# Side-chain swaps in an antibody Fv against a Ferrovibrio KTSC domain

The target is a KTSC domain-containing protein from Ferrovibrio, possibly just one domain of it, and the binder is an antibody Fv. Every structure and binding effect here is predicted in silico, not measured.

Target sequence: MALTKLVMNPVKSSNLSAVGYDPESKTMRVEFNGGARHDYSGITPEQFTDFMSAESKGKHFHKNFRSRSSKPVRDTD

Starting design: VH: EVQLVESGGGLVQPGGSLRLSCAASGYTFSSYTIHWVRQAPGKGLEWIGGIRPSSGNTIFSPKFKGRFTISADTSKNTAYLQMNSLRAEDTAVYYCARVNDALSIDYWGQGTLVTVSS VL: DIQMTQSPSSLSASVGDRVTITCRASSSVSQSVFHWYQQKPGKAPKLLIYSTSKLQSGVPSRFSGSRSGTDFTLTISSLQPEDFATYYCQQIYVVPIMWTFGQGTKVEIK

The predicted pose of the binder on its target:
Amino acid sequence: MALTKLVMNPVKSSNLSAVGYDPESKTMRVEFNGGARHDYSGITPEQFTDFMSAESKGKHFHKNFRSRSSKPVRDTD
Amino acid sequence: EVQLVESGGGLVQPGGSLRLSCAASGYTFSSYTIHWVRQAPGKGLEWIGGIRPSSGNTIFSPKFKGRFTISADTSKNTAYLQMNSLRAEDTAVYYCARVNDALSIDYWGQGTLVTVSS
Amino acid sequence: DIQMTQSPSSLSASVGDRVTITCRASSSVSQSVFHWYQQKPGKAPKLLIYSTSKLQSGVPSRFSGSRSGTDFTLTISSLQPEDFATYYCQQIYVVPIMWTFGQGTKVEIK
């Protein structure tokens, strides 16, 4: 599946605007409030569902994913 | 060896409440989520919800949100299912289930029967 | 809302037969994971195949899982006496989080 067509789901957060996930490639895509998008690899389905179940996605992201390597997304999709 | 042992099932009247326990052993309890799945007599499997013991975060099937709650006590390696306002259709075997990083249930308990009847 | 169709609901087969069980997923398969479970009477289910096609440890190689589009298939290449059981597929959506089981397929002795 092409990651450029990854479905993005809006989230309420002071820092994050939307999040998407592809279980096959284990890639999480995060869109920040400024519009920038970054891909995080090696994210298991369980880790993503834990993130989506968090009361504060901003706090969860900061605690669990911020220190991981990421790649900027060049495509607007 | 990984073991999950449910307890607390039994006969309860409609409108009653019951708390089920799931005692876990043979692995690091805080490293996996615990889920509850039920099976009415002669019927299929139905997911209720789950908990991450290290954080207390829960997820629920929309069907059960509000009537059932899930908690865990990491000092006792035990997860709990609190069931309120029970009805006859809640009669089922209740399984606790360990869920791994692929979201698959790799270990099941033997189940505990809950019968809701007057 | 979100539903899987598992077919057939039951089948009768002889030892040595090739058995095929199918679950049809919704069109949203790119945001889902798929597993298969086996359950014998009076016992808890056990994991058979995870992530569409990966065999769980201890599961015989006569079991296989595959996908074609939205159809997920469990195949038993040569049915053995211990394989008479009920089989459940499971689809888990990760957004929105939703855990679903198929209704089951009972495999009986002919």

Numbering is sequential along each chain. Binder residues carry a heavy-chain or light-chain label, and all others belong to the target.

The starting design sits on the target helix that begins around Pro45. In CDR-H2, heavy-chain Arg52 forms salt bridges with Glu46 and Asp50. In CDR-H3, heavy-chain Asp101 rests on Thr44 and makes a backbone-to-backbone hydrogen bond with Glu46, while heavy-chain Leu103 covers Pro45 and Glu46.

In CDR-L3, light-chain Val94, Val95 and Ile97 share a largely nonpolar patch of Asn9, Tyr21, Phe48, Thr49 and Met52. In CDR-L1, light-chain Val33 lies against Pro23 and Pro45, and light-chain Ser30 reaches Met1. Each mutant is built from the parent, the best design so far, and compared with it.

## Heavy-chain R52Y and light-chain I97T

This pair is evaluated for its effect on binding, and the prediction is strongly unfavorable. Tyrosine cannot keep the arginine's salt bridges to Glu46 and Asp50, and threonine offers Thr49 and Met52 less nonpolar surface than isoleucine. The mutant has no reliable pose, and either swap could be responsible.

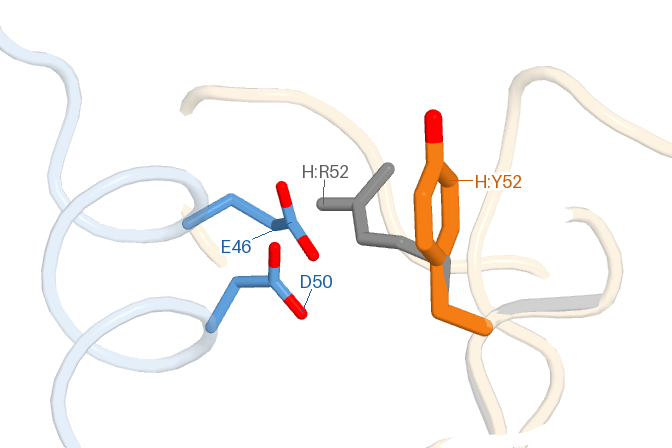
Heavy-chain R52Y, laid onto the parent's pose near Glu46 and Asp50, with the old side chain gray, the new one orange and target residues blue. Throughout, dashed lines are the polar contacts of just the one model drawn; a bond that most other predictions lack is treated as absent in the text.

## Heavy-chain R52Y and L103Y

When these swaps are applied, contact with the target should weaken sharply. The same positive charge is removed, and a larger aromatic ring replaces the leucine over Pro45 and Glu46. Crowding is possible, but there is no dependable model of the complex in which to check.

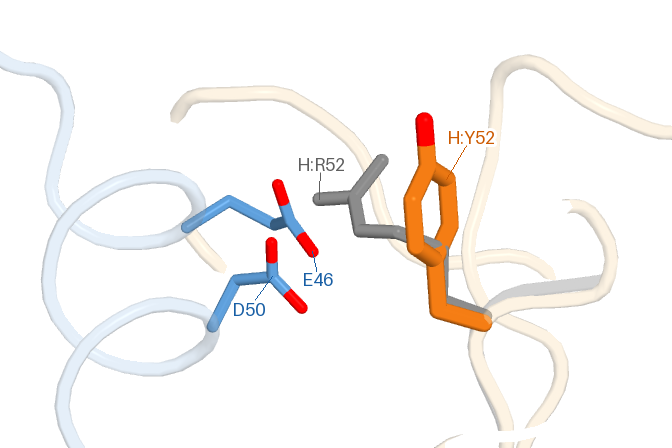
Heavy-chain R52Y, superposed on the parent's pose beside Glu46 and Asp50.

## Heavy-chain T33V, R52T and N57Q

For this triple mutant, predicted binding is much lower. Heavy-chain Thr33 only grazes Glu46 in the parent, as heavy-chain Asn57 does Asp50, Ser53 and Ala54. Trading the salt-bridging arginine for a short threonine is the most obvious loss, though the pose is uncertain and the swaps cannot be separated.

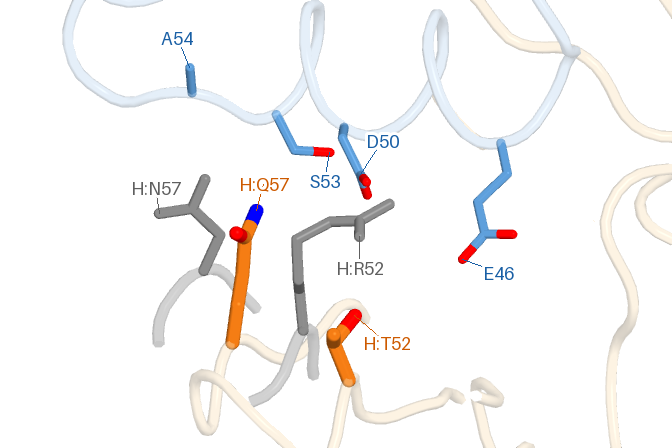
Heavy-chain R52T and N57Q with Glu46, Asp50, Ser53 and Ala54.

## Light-chain Q31I and V94I

Modelling places this mutant about level with the parent. Light-chain Ile31 settles against Tyr21, Pro23 and Phe48, where glutamine made only glancing contacts. Light-chain Ile94 keeps Phe48 and Thr49 but exchanges Tyr21 for Pro45. Meanwhile, heavy-chain Arg52 stops packing against Asp50 and light-chain Val95 leaves Phe48, so gains and losses may cancel. The parent stays.

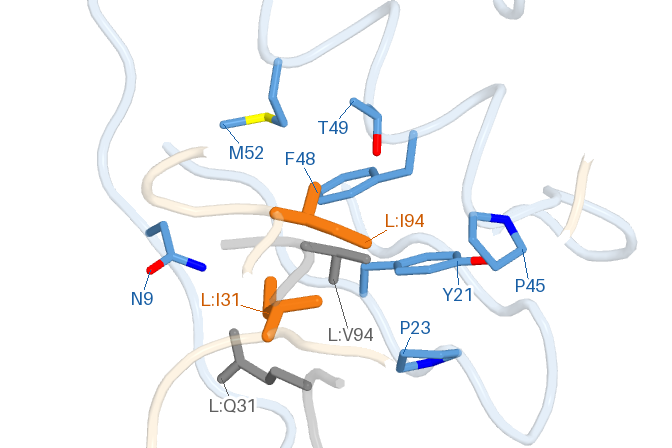
Light-chain V94I and Q31I among Asn9, Tyr21, Pro23, Pro45, Phe48, Thr49 and Met52.

## Heavy-chain L103K and light-chain S30P

The binder with these swaps is predicted to be a far weaker hit than the parent. Lysine might seem to suit Glu46, but it also brings a charge to where leucine covers the nonpolar ring of Pro45. Proline replaces the serine at Met1 and could distort CDR-L1. No convincing pose emerges to tell these explanations apart.

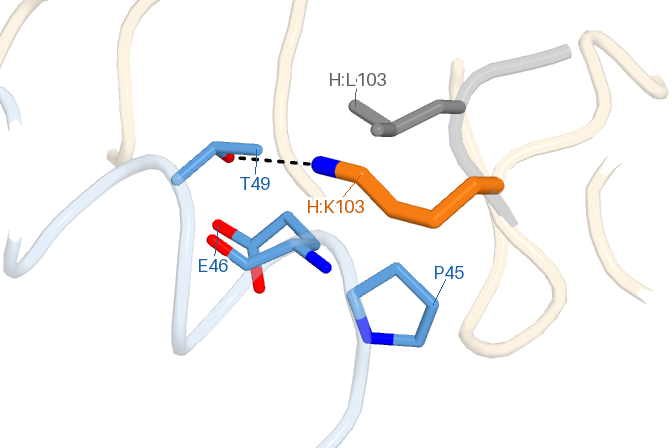
Heavy-chain L103K beside Pro45, Glu46 and Thr49.

## Heavy-chain S55G and L103D

The computed call on this pair is strongly unfavorable, and the Fv cannot be placed with confidence. Glycine removes a serine that only brushes Asp50. Aspartate gives up the leucine's nonpolar bulk at Pro45 and brings a like charge toward Glu46, which seems the likelier problem.

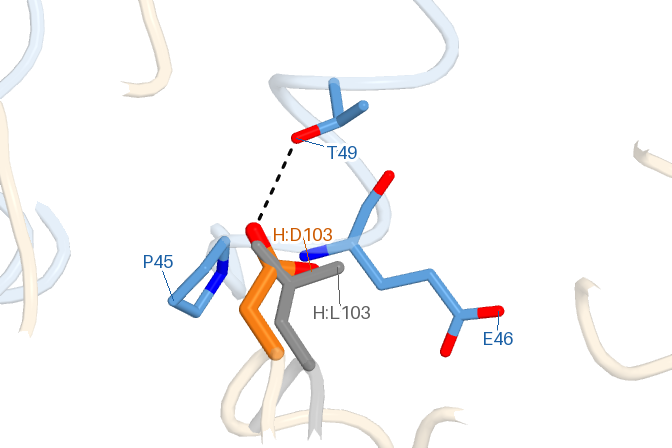
Heavy-chain L103D with Pro45, Glu46 and Thr49.

## Heavy-chain N100R and light-chain V94S

With these swaps, contact is expected to weaken greatly. Arginine adds charge and bulk where asparagine scarcely meets Glu46. Serine is a small, polar substitute for the valine against Tyr21, Phe48 and Thr49. The pose is unresolved, but the earlier tolerance of isoleucine fits a need for a nonpolar side chain there.

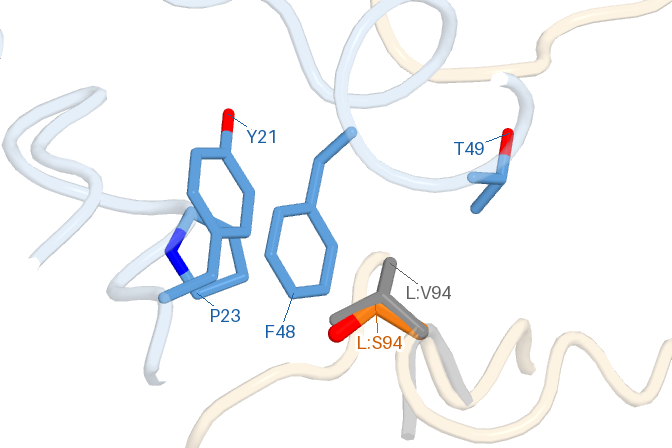
Light-chain V94S, overlaid on the parent's pose with Tyr21, Pro23, Phe48 and Thr49.

## Heavy-chain T33S and light-chain Q31N

For this mutant, predicted binding is higher. Neither shortened side chain does much directly: heavy-chain Ser33 still skims Glu46, and light-chain Asn31 retains only a faint contact with Pro23.

The gains appear in CDR-H2. Heavy-chain Arg52 now packs against Glu46, heavy-chain Ser55 hydrogen-bonds to Asp50, and heavy-chain Asn57 bonds to that residue's backbone. Smaller side chains may let the Fv seat more closely. Both swaps carry forward into the new parent.

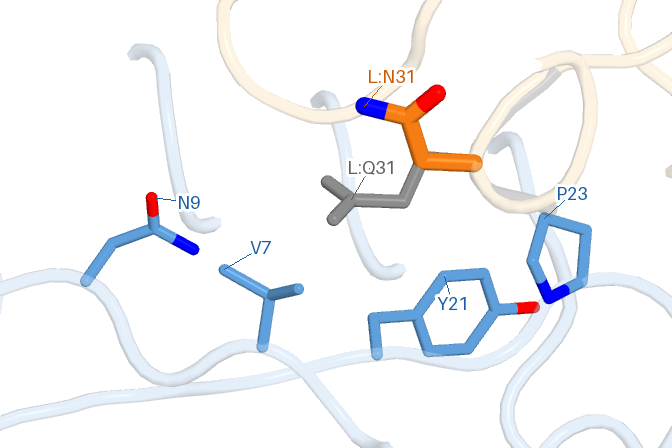
Light-chain Q31N near Val7, Asn9, Tyr21 and Pro23.

## Heavy-chain N57H and light-chain N31T

The prediction puts this mutant below the parent. Heavy-chain Asn57 bonds to both the backbone and side chain of Asp50 and rests on Ser53 and Ala54, whereas histidine keeps only Ser53. Heavy-chain Ser55 and Arg52 also loosen on Asp50, and heavy-chain Ile59 leaves Ser53.

Light-chain Thr31 stays peripheral, and light-chain Val95 gains Met52. The weakened network around Asp50 probably outweighs that gain.

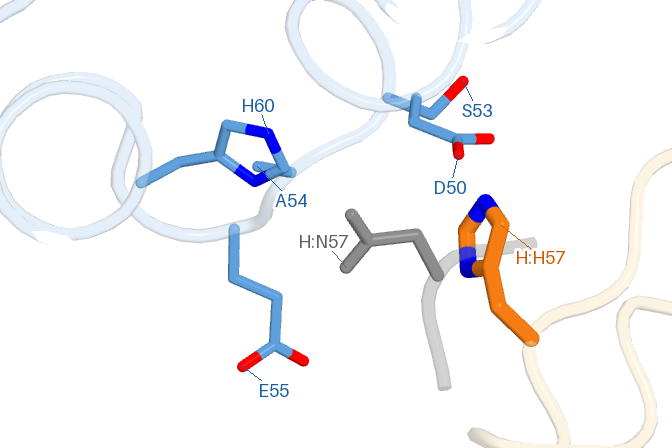
Heavy-chain N57H with Asp50, Ser53, Ala54, Glu55 and His60.

## Heavy-chain S33I and A102V

This binder is modelled as a much weaker hit than the parent. Isoleucine and valine merely graze Glu46 and Pro45, respectively, like the residues they replace. However, heavy-chain Ser55 and Asn57 lose their hydrogen bonds to Asp50. Added branched bulk may hold CDR-H2 away from the helix.

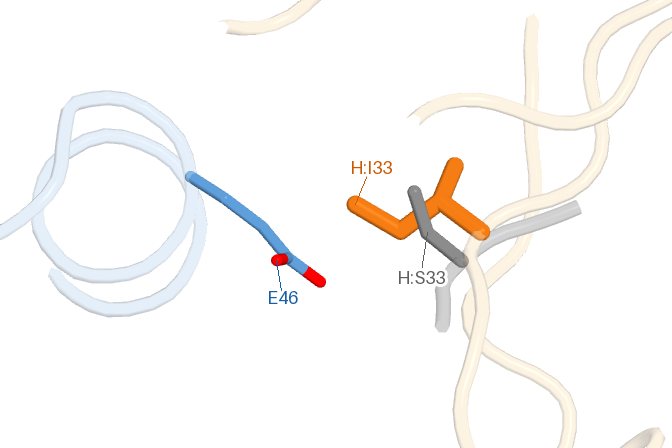
Heavy-chain S33I next to Glu46.

## Heavy-chain S55N and L103I

Evaluated for binding, this pair is predicted to be unfavorable. Heavy-chain Asn55 still hydrogen-bonds to Asp50, and heavy-chain Ile103 still covers Pro45 and Glu46. The contacts do not explain the decline.

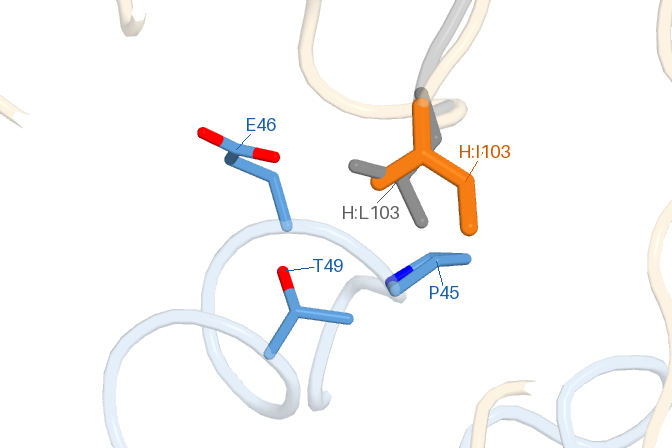
Heavy-chain L103I against Pro45, Glu46 and Thr49.

## Heavy-chain N57Q and L103E

Once these swaps are made, contact should weaken markedly, and no trustworthy pose remains. Glutamine may be too long to reproduce the asparagine's bonds to Asp50. Glutamate replaces the leucine's packing with a charge that could repel Glu46.

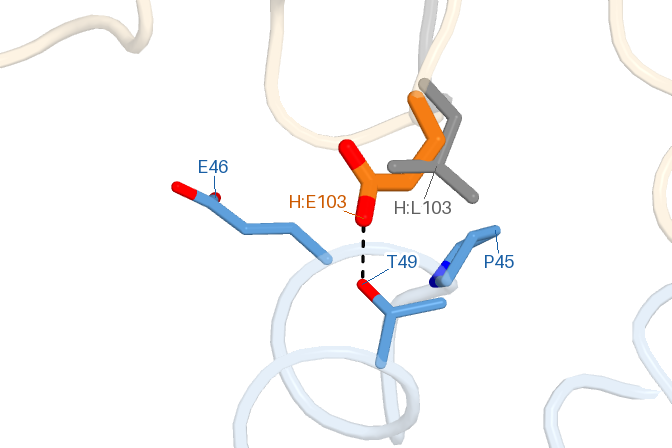
Heavy-chain L103E near Pro45, Glu46 and Thr49.

## Heavy-chain R52Y and light-chain V33L

For this pair, computed binding is higher. Heavy-chain Tyr52 gives up the salt bridges but lies across Glu46, Thr49 and Asp50, hydrogen-bonding to Thr49. Light-chain Leu33 keeps Pro23 and Pro45. Heavy-chain Ser33 gains a backbone hydrogen bond with Glu46, and light-chain Ser30 now meets Pro23 and bonds to Glu24, although light-chain Val94 loses Tyr21.

The salt bridges therefore appear dispensable here. The earlier R52Y mutants had different partner swaps and a different parent, either of which could explain the contrast. This mutant becomes the parent.

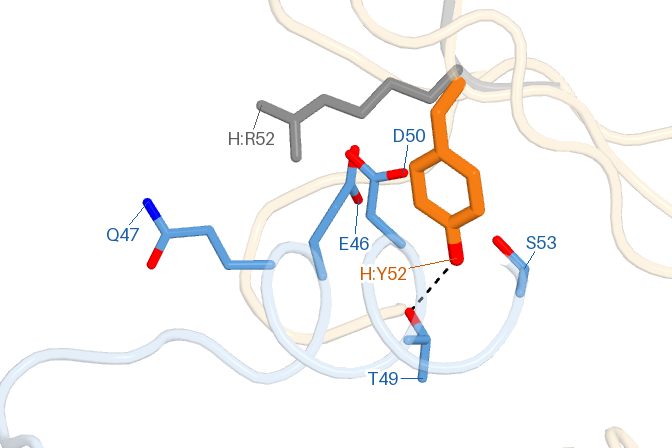
Heavy-chain R52Y with Glu46, Gln47, Thr49, Asp50 and Ser53.

## Heavy-chain T58H and D101F

Modelling ranks this mutant far below the parent, without a credible pose. Heavy-chain Thr58 hardly reaches Ser53, whereas heavy-chain Asp101 sits on Thr44 and pairs its backbone with that of Glu46. A bulky phenylalanine could upset that close approach, though the histidine may also contribute.

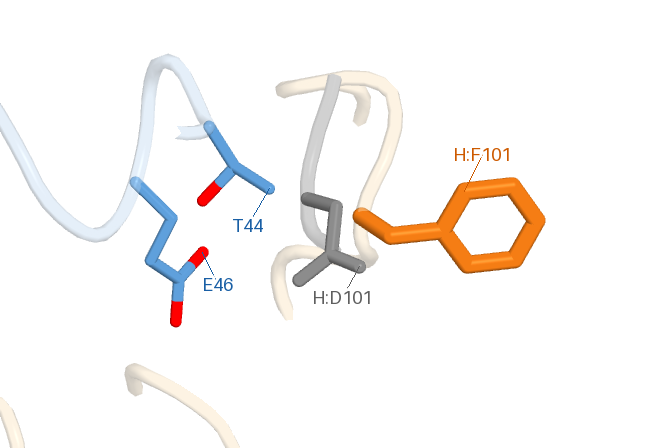
Heavy-chain D101F, placed on the parent's pose beside Thr44 and Glu46.

## Heavy-chain I59V and A102M with light-chain S30Y

The binder with these three swaps is a stronger predicted hit than the parent. Heavy-chain Met102 reaches Lys26 and Pro45, where alanine had no lasting contact, while heavy-chain Val59 largely withdraws from Ser53. Light-chain Tyr30 loses the serine's hydrogen bond but packs against Pro23 and Glu24.

Light-chain Ser32 now bonds to Glu24, and heavy-chain Asp101 adds a backbone hydrogen bond with Glu46. Broader coverage plausibly explains the gain, though no swap is tested alone. All three are kept.

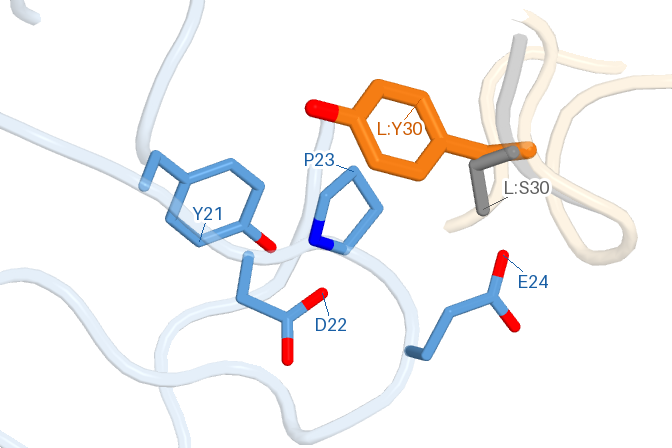
Light-chain S30Y with Tyr21, Asp22, Pro23 and Glu24.

## The final design

That last mutant is the best overall, with a confidently modelled interface and predicted binding far above the start. It carries heavy-chain T33S, R52Y, I59V and A102M, and light-chain S30Y, Q31N and V33L.

Final design: VH: EVQLVESGGGLVQPGGSLRLSCAASGYTFSSYSIHWVRQAPGKGLEWIGGIYPSSGNTVFSPKFKGRFTISADTSKNTAYLQMNSLRAEDTAVYYCARVNDMLSIDYWGQGTLVTVSS VL: DIQMTQSPSSLSASVGDRVTITCRASSSVYNSLFHWYQQKPGKAPKLLIYSTSKLQSGVPSRFSGSRSGTDFTLTISSLQPEDFATYYCQQIYVVPIMWTFGQGTKVEIK

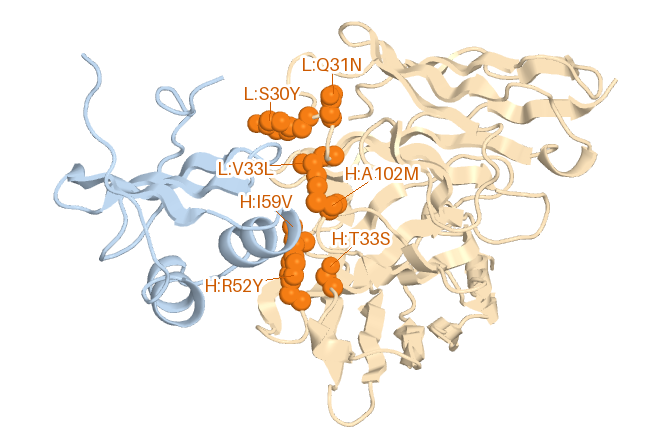
The final complex, with the target pale blue, the binder pale orange and side chains that differ from the start as orange spheres.

## What this target wants

The predictions favor neutral hydrogen-bonding groups along the acidic face of the helix: heavy-chain Ser33 at Glu46, and heavy-chain Ser55 and Asn57 at Asp50, with the asparagine also reaching His60. Between them, heavy-chain Tyr52 supplies a ring and a hydroxyl for Thr49. Heavy-chain Asp101 holds the backbone pairing with Glu46.

Nonpolar side chains are favored around Pro45, from heavy-chain Met102 and Leu103 and light-chain Leu33. The same holds over Phe48, Thr49 and Met52, covered by light-chain Val94, Val95 and Ile97. At the Pro23–Glu24 loop, light-chain Tyr30 provides packing, and light-chain Asn31 and Ser32 provide hydrogen bonds.

The predictions argue against replacing heavy-chain Leu103, especially with a charged or aromatic residue, against enlarging heavy-chain Ser33, Asn57 or Asp101, and against small polar residues at light-chain positions 94 and 97. Every mutant combines swaps, so these preferences are inferences, and R52Y shows how differently one swap can fare in another context.